Scientist: The target is plastocyanin from Halobacteria: MTSNGSDCHHRDCSGQGPPPMQHRWTPNRVGRREALSILGASLVGSFTGCLSGPSFPDADVIAGADSQNVFEPAELTVQVGASVTWGFASAGHNVCCRPDDSDEADLPVDAEGFASYGPDESPEGSLVPRGNTYEHTFDVAGQYDYVCVPHESLGMTGTIHVE

The starting minibinder is: YLELVREYEREIERVPNEMVRKFVKRVFRRRAYENYRIWKAAGFSDEVRRILERDMREVYRELLPIIRAQ

In silico complex, binder last:
Amino acid sequence: MTSNGSDCHHRDCSGQGPPPMQHRWTPNRVGRREALSILGASLVGSFTGCLSGPSFPDADVIAGADSQNVFEPAELTVQVGASVTWGFASAGHNVCCRPDDSDEADLPVDAEGFASYGPDESPEGSLVPRGNTYEHTFDVAGQYDYVCVPHESLGMTGTIHVE
Amino acid sequence: YLELVREYEREIERVPNEMVRKFVKRVFRRRAYENYRIWKAAGFSDEVRRILERDMREVYRELLPIIRAQ
């Protein structure tokens, strides 16, 4: 009666697929933050300003802020039915809440796994381009521990609490 | 099914050694997650539910020696 079939083929991650709108990687400038950035560091006047990166006024979580391997904030609480948007400030990152793809991923037993990449795509190689976003809607209450797959061993993890 | 899983999870939370608790919890929760997917694919059939509940009891029973080593 040893464990058997459980170690195979359960790649039934949700059919939500990649976020549909992030293909419109277009102007990442919005509102007051961009204006202050221009005044304070001028894109012309400072070459450290060339590192400011894209802006995500509607994102709830930033992946790779300041080219660091982090999700900011690392913990976020939302209500059942809410959507969370990740903005990708630097290259090399993804979002994974699929136990089949990461030992650090965890979620309510009755929730669907999710990822910024498709169910048949490589977890390590399927990254979200800088400037794009990923969005997921949480319909099952509980704690969701997710990772950036290529950087999980470096501690790039996050938690969503859905109440 | 979810009620049964929650009852076992409460037992696992009472395991005093943190490393043992985390390991047992991970193994148990992964099997519970996989079994839920099977049950869902079966249309939440009562017959499949009963089989999966038996499986979860077996999983917990197999974990007991590890729990008791503390």
């Amino acid at each position: 009666m040893t464990s058997n079939g459980s170690d195979c083929h359960h790649r039934d991650c949700s059919g939500q697929g990649p976020p549909p709108m992030q293909h419109r990687w277009t102007p990442n400038r919005v509102g007051r933050r961009e204006a202050l950035s221009i005044l304070g560091a001028s894109l012309v006047g400072s070459f450290t300003g060339c590192l400011s990166g894209p802006s995500f006024p509607d994102a709830d979580v930033i992946a790779g802020a300041d080219s660091q391997n982090v999700f900011e904030p690392a913990e976020l609480t939302v209500q059942v039915g809410a959507s969370v948007t990740w903005g990708f400030a630097s290259a090399g990152h993804n979002v994974c809440c699929r136990p089949d793809d990461s030992d650090e991923a965890d979620l309510p037993v009755d929730a669907e796994g999710f990822a910024s990449y498709g169910p048949d795509e490589s977890p390590e190689g399927s990254l979200v381009p800088r400037g794009n976003t990923y969005e997921h809607t949480f319909d099952v209450a509980g704690q969701y521990d997710y990772v950036c797959v290529p950087h999980e061993s470096l501690g790039m993890t996050g938690t969503i609490h859905v109440e | 099914y979810l009620e049964l899983v929650r009852e076992y999870e409460r037992e696992i939370e009472r395991v005093p050694n943190e490393m043992v608790r985390k390991f047992v919890k991970r193994v148990f929760r992964r099997r519970a997650y996989e079994n839920y997917r099977i049950w869902k694919a079966a249309g939440f059939s009562d017959e499949v539910r009963r089989i999966l509940e038996r499986d979860m009891r077996e999983v917990y029973r197999e974990l007991l020696p590890i729990i008791r080593a503390q």

Colleague: Every structure and every effect on binding discussed here is computed, not measured.

Scientist: What happens with R29Q+R31K? The binder's Arg29, on helix 2, forms a salt bridge with target Asp106 and a hydrogen bond to the Leu107 backbone. Arg31 has no steady contact.

Colleague: The pair is expected to hurt badly, and no reliable pose emerges. Neutral glutamine cannot form a salt bridge, which makes position 29 the likelier cause, though the changes come together.

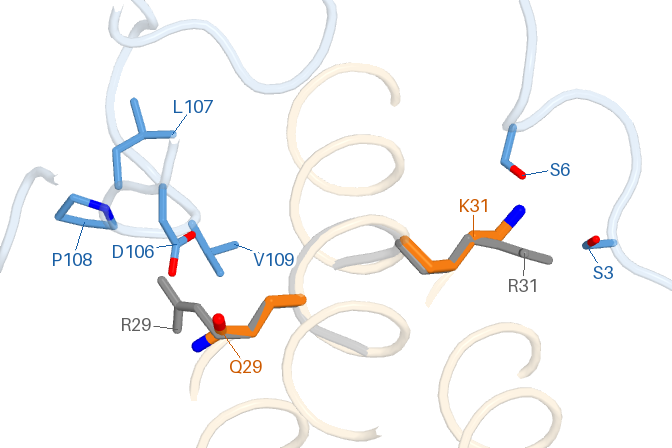
R29Q+R31K laid onto the earlier pose near target Asp106 and Leu107, with old side chains gray, new ones orange and target residues blue. Here and below, any dashes link polar atoms that lie close in one sampled model; the text follows the consensus of the predictions, so the two can differ.

Scientist: And R29K+Y33R? Besides Arg29, this replaces the binder's Tyr33, which rests against target Pro99, Leu107 and Val109 and hydrogen-bonds to the Gly113 backbone.

Colleague: This is expected to help, and it becomes the incumbent. Lys29 and Arg33 both pair with Asp106 and bond to the Leu107 backbone, while Arg33 still lies against Pro99 and Val109. The binder shifts, bringing its Lys22 to target Glu104 and its Lys25 to Asp106, though its Arg30 loses its links to Pro99, Asp103 and Ala105. More positive charge along this acidic loop probably explains the gain.

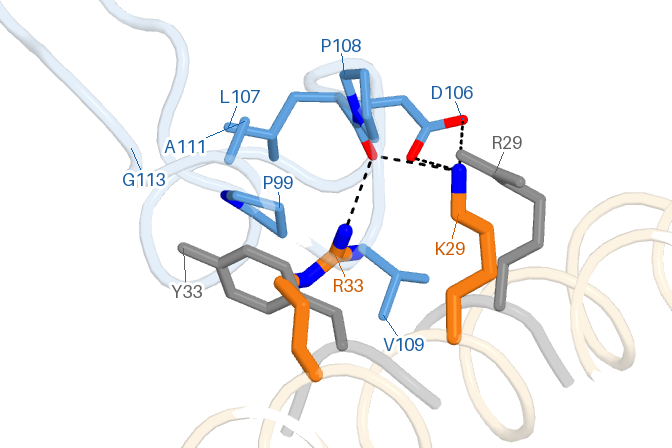
R29K+Y33R beside target Pro99, Asp106, Leu107 and Val109.

Scientist: How about R26H+Y36R, both on helix 2? Arg26 lies against target Asp103 and forms a salt bridge with it, and Tyr36 covers target Val109 and Asp110.

Colleague: These changes are expected to hurt. Arg36 keeps both contacts, but His26 only grazes Asp103. Histidine is shorter and mostly uncharged, so the missing salt bridge is a plausible cause.

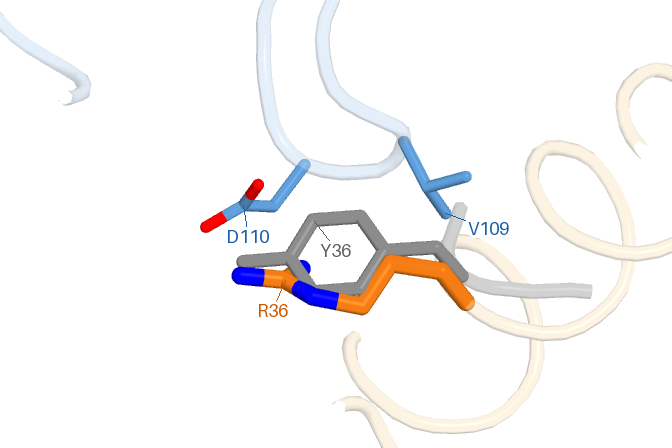
Y36R beside target Val109 and Asp110.

Scientist: What of K25Y+Y36E? The binder's Lys25 pairs with target Asp106, and Tyr36 still sits on Val109 and Asp110.

Colleague: That is expected to hurt greatly, leaving no dependable pose. One change removes a positive charge and the other puts a negative one near Asp110. Either could clash with the needs of so acidic a surface.

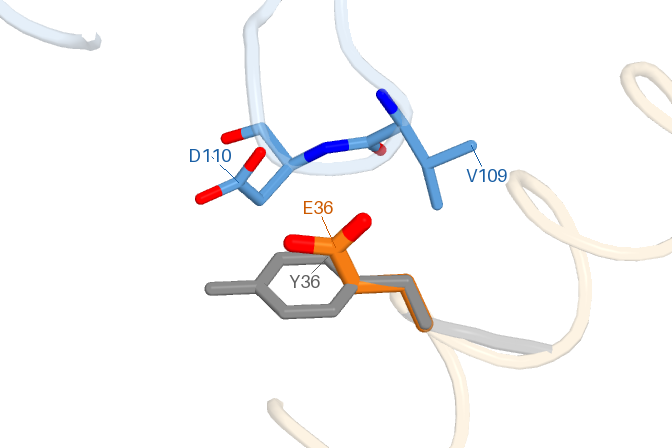
Y36E laid onto the earlier pose beside target Val109 and Asp110.

Scientist: Take A42S+D55E. Neither Ala42, on helix 2, nor Asp55, on helix 3, has a steady hold on the target.

Colleague: Together they are expected to help, so the incumbent now carries both. The new residues also stay clear of the target, and the contacts offer no explanation.

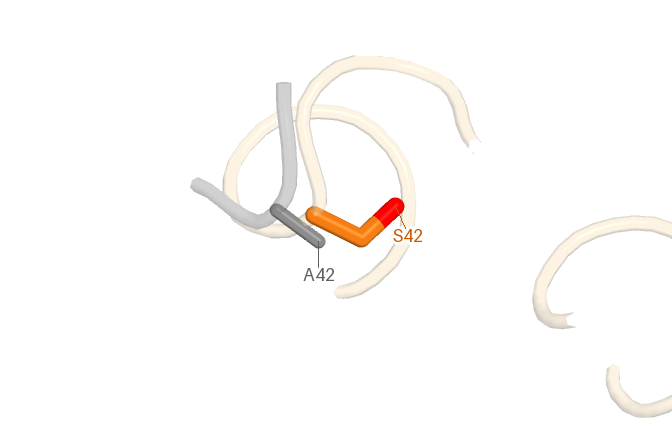
A42S, with no target residue close enough to draw.

Scientist: What does Y1D+K22F do? The binder's terminal Tyr1 brushes target Val109, and Lys22, on helix 2, forms a salt bridge with Glu104.

Colleague: It is expected to hurt a great deal. Phe22 leans on Asp103 in place of that bridge, Asp1 makes no lasting contact, and the binder's Leu2 comes off Val109. A nonpolar ring is probably a poor substitute for lysine among carboxylates, and the added acid may contribute.

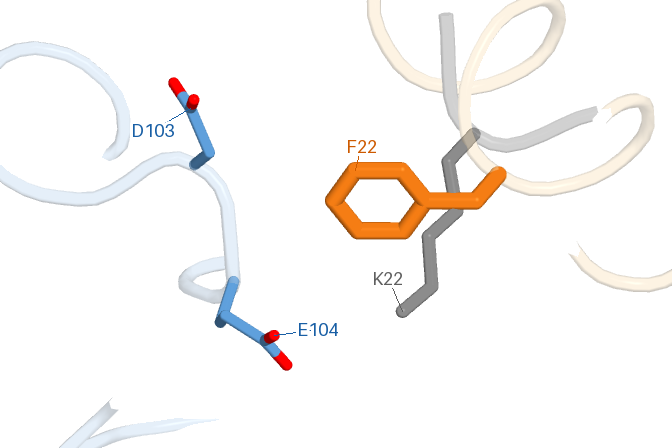
K22F beside target Asp103 and Glu104.

Scientist: Consider E9K+R26K. Glu9, on helix 1, just reaches target Val109, while Arg26 holds Asp103.

Colleague: The design is expected to hurt binding severely. Lys26 keeps the Asp103 contacts, and Lys9 now pairs with Asp106 and bonds to the Leu107 backbone. But the binder's Lys25 and Lys29 lose their salt bridges to Asp106, and its Leu2 leaves Val109. Lys29 and Arg33 gain backbone hydrogen bonds, apparently without making up the loss. The new lysine at position 9 may compete for a site that is already well served.

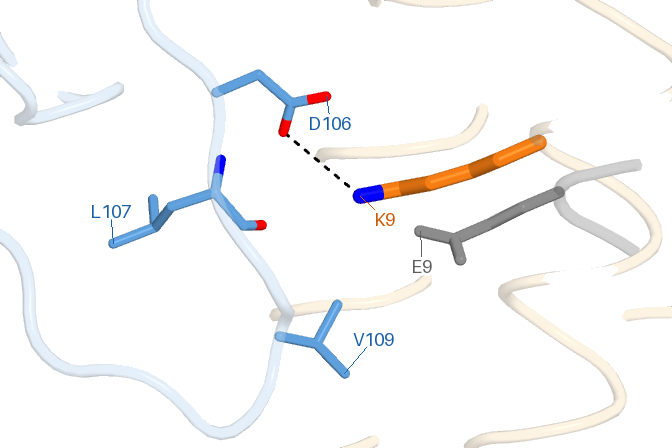
E9K beside target Asp106, Leu107 and Val109.

Scientist: And A32K+R33P? Ala32 sits against target Val109. Arg33 touches Pro99 and Val109, pairs with Asp106 and bonds to the Leu107 backbone.

Colleague: These are expected to hurt heavily. Lys32 takes over the links to Asp106 and Leu107, while Pro33 touches only Pro99. The binder moves, and its Val5 and Arg6 meet Val109, with Arg6 also pairing with Asp110. However, Lys22, Lys25 and Lys29 all lose their salt bridges. Proline lacks a backbone NH and may well distort the helix that presents them.

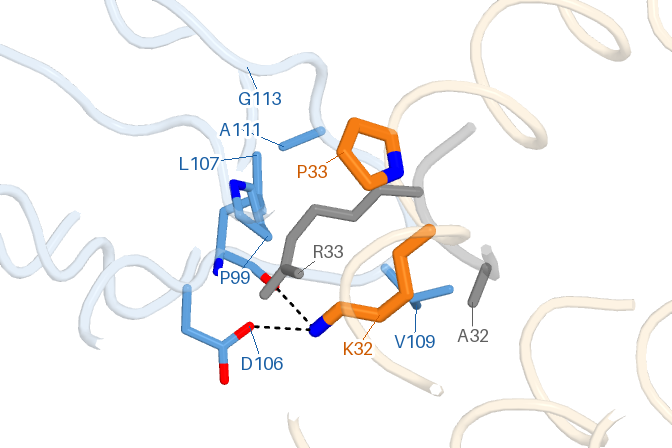
A32K+R33P, with the old binder laid onto the new pose, near target Pro99, Asp106, Leu107 and Val109.

Scientist: How does V5M+K22W fare? Val5, on helix 1, lightly touches target Val109, and Lys22 pairs with Glu104.

Colleague: It is expected to hurt. Met5 has no steady contact, and Trp22 only skims Asp103 and Glu104, although the binder's Arg33 gains contact with Leu107. Again, a ring seems unable to stand in for the charge at position 22.

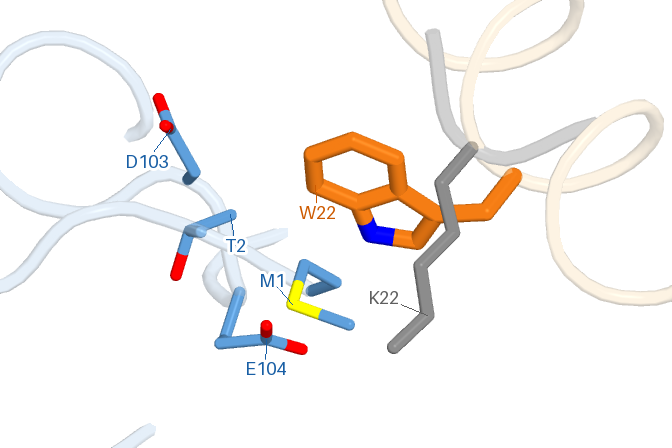
K22W near target Asp103 and Glu104.

Scientist: What about K22Y+R26W? The old side chains form salt bridges with target Glu104 and Asp103, respectively.

Colleague: This combination is expected to hurt as well. Tyr22 loses steady contact, Trp26 hardly reaches Asp103, and the binder's Arg33 lifts off Pro99 and Val109. These exposed acids appear to suit flexible, charged partners better than bulky aromatic ones.

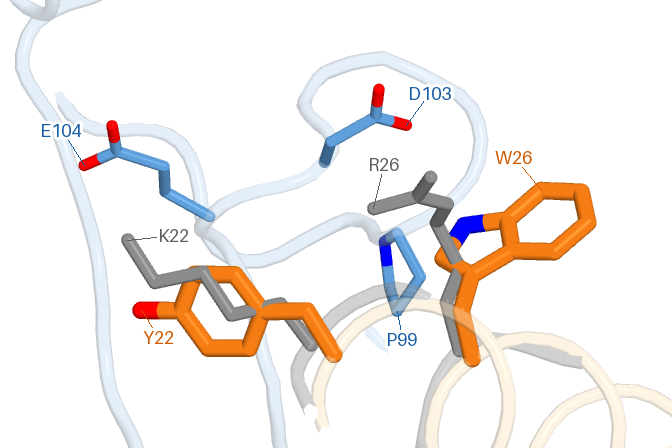
K22Y+R26W near target Pro99, Asp103 and Glu104.

Scientist: R33Y+F44Y restores the starting tyrosine in place of Arg33, which spans target Pro99, Asp106, Leu107 and Val109. Phe44, in a binder loop, has no regular contact. What follows?

Colleague: The changes are expected to hurt considerably. Tyr33 touches Val109 and regains its bond to the Gly113 backbone, but lacks arginine's other contacts. Tyr44 stays away from the target. This suggests that Arg33 mattered in the earlier gain, though F44Y prevents a clean comparison.

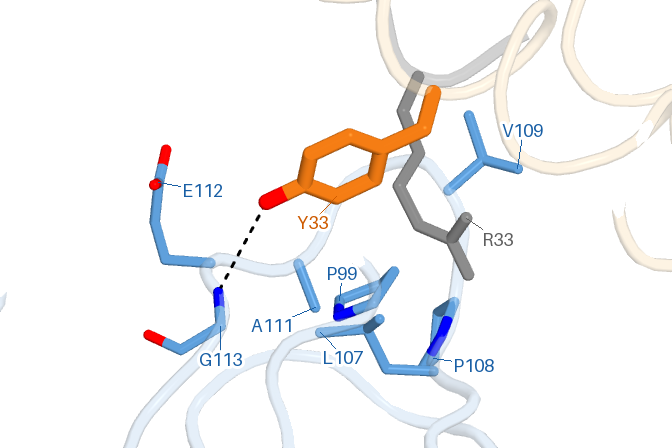
R33Y near target Pro99, Leu107, Val109 and Gly113.

Scientist: Then there is E11L+L52G. Glu11 is on helix 1 and Leu52 on helix 3, and neither engages the target steadily.

Colleague: That is expected to help, and both changes pass into the incumbent. Neither new residue settles against the target, so the interface does not show why. Glycine usually destabilizes helices, so I would draw no general rule from it.

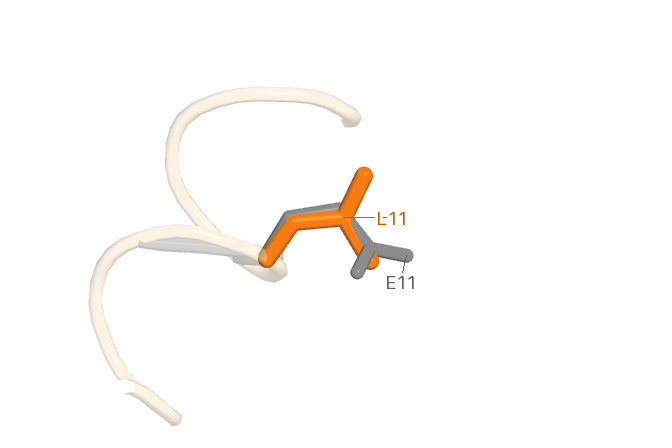
E11L, with the old binder laid onto the new pose and no target residue near enough to draw.

Scientist: What comes of R33L+R37H? Arg33 has its contacts with target Pro99, Asp106, Leu107 and Val109, while Arg37, a turn further along, has no steady partner in the incumbent.

Colleague: They are expected to hurt sharply. Leu33 keeps only Val109, and His37 finds no partner. As the pose shifts, the binder's Lys25 pairs with target Asp145 and Lys29 meets Val109, but Leu2, Arg26 and Lys29 lose their packing against Val109, Asp103 and Asp106, respectively. Leucine supplies a nonpolar surface without arginine's charge or hydrogen bonds, which probably loosens the anchor.

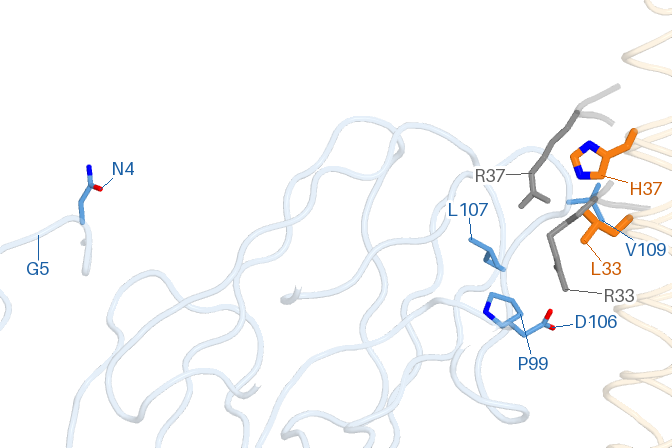
R33L+R37H near target Pro99, Asp106, Leu107 and Val109.

Scientist: And K29R+Y36L? Lys29 engages target Asp106 and the Leu107 backbone, and Tyr36 lies over Val109 and Asp110.

Colleague: These changes are expected to hurt. Both new residues keep the old contacts, Arg29 adds Val109, and the binder's Arg6 pairs with Asp110. Yet its Lys25 loses Asp106 and its Leu2 loses Val109. The bulkier arginine may crowd its neighbours, or leucine may cover the patch less well than tyrosine.

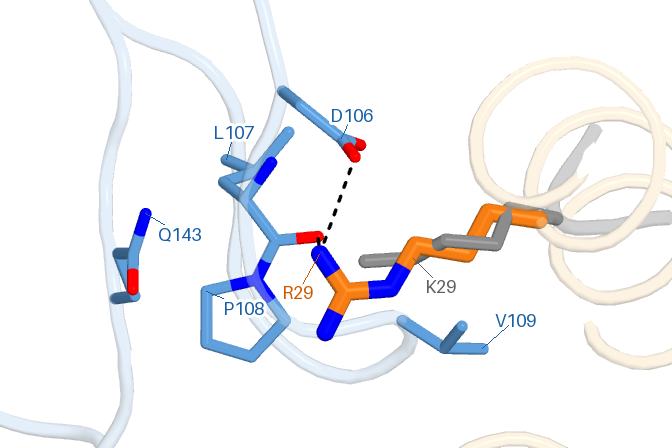
K29R beside target Asp106, Leu107 and Val109.

Scientist: What about L2M+E34Q? Leu2, on helix 1, rests on target Val109 and Asp110. Glu34, on helix 2, has no steady contact.

Colleague: They are expected to make little difference, so the incumbent stays. Met2 keeps both contacts, the binder's Val5 settles against Val109, and Gln34 remains unengaged. Methionine seems able to do leucine's nonpolar job.

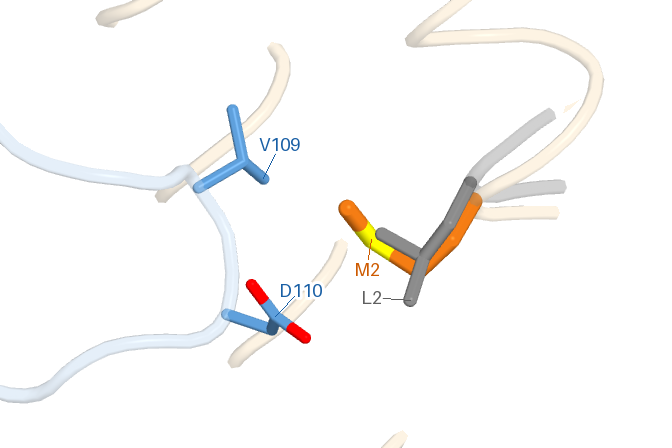
L2M beside target Val109 and Asp110.

Scientist: How does A32Y+R33W do? Ala32 touches target Val109, and Arg33 combines contact with Pro99 and Val109 with polar links to Asp106 and Leu107.

Colleague: It is expected to hurt substantially. Tyr32 stays on Val109, and Trp33 covers Pro99, Leu107 and Val109, but offers Asp106 a hydrogen bond rather than a salt bridge. The binder shifts, so its Arg26 trades Asp103 for Glu104, Arg30 loses Asp100, and Leu2 leaves Asp110 as Arg6 pairs with it. Added bulk and lost charge could both be responsible.

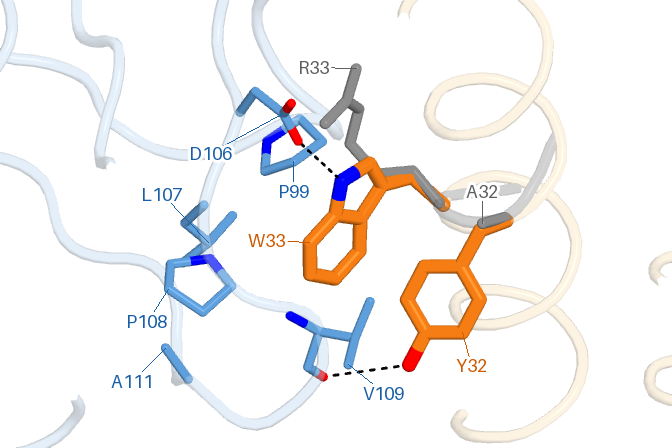
A32Y+R33W, with the old binder laid onto the new pose, near target Pro99, Asp106, Leu107 and Val109.

Scientist: Which design is best overall?

Colleague: The one carrying E11L+R29K+Y33R+A42S+L52G+D55E. Its modelled interface is confident, and it is predicted to bind far better than the start: YLELVREYERLIERVPNEMVRKFVKRVFKRRARENYRIWKASGFSDEVRRIGEREMREVYRELLPIIRAQ

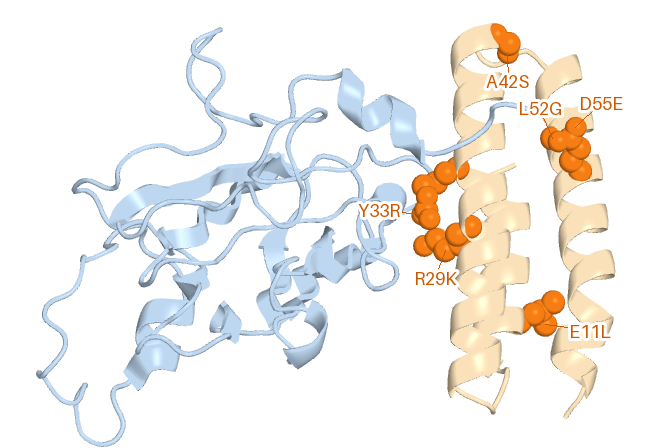
The whole final complex, with the target pale blue, the binder pale orange and side chains that differ from the start as orange spheres.

Scientist: So what does this target want from a binder?

Colleague: The predictions favor a row of positive side chains along helix 2, facing the target's acidic stretch. The binder's Lys22 meets Glu104, Arg26 meets Asp103 and Arg30 meets Asp100, while Lys25, Lys29 and Arg33 converge on Asp106. Lys29 and Arg33 also bond to the Leu107 backbone, and arginine suits position 33 because it can cover Pro99 and Val109 too. Around target Val109, they favor leucine or methionine at binder position 2, a small alanine at 32 and tyrosine at 36.

They disfavor neutral or aromatic replacements in the charged row, proline within helix 2, an acid facing Asp110 and an extra lysine competing for Asp106. Since every change came with a partner, these preferences are inferences from the overall pattern.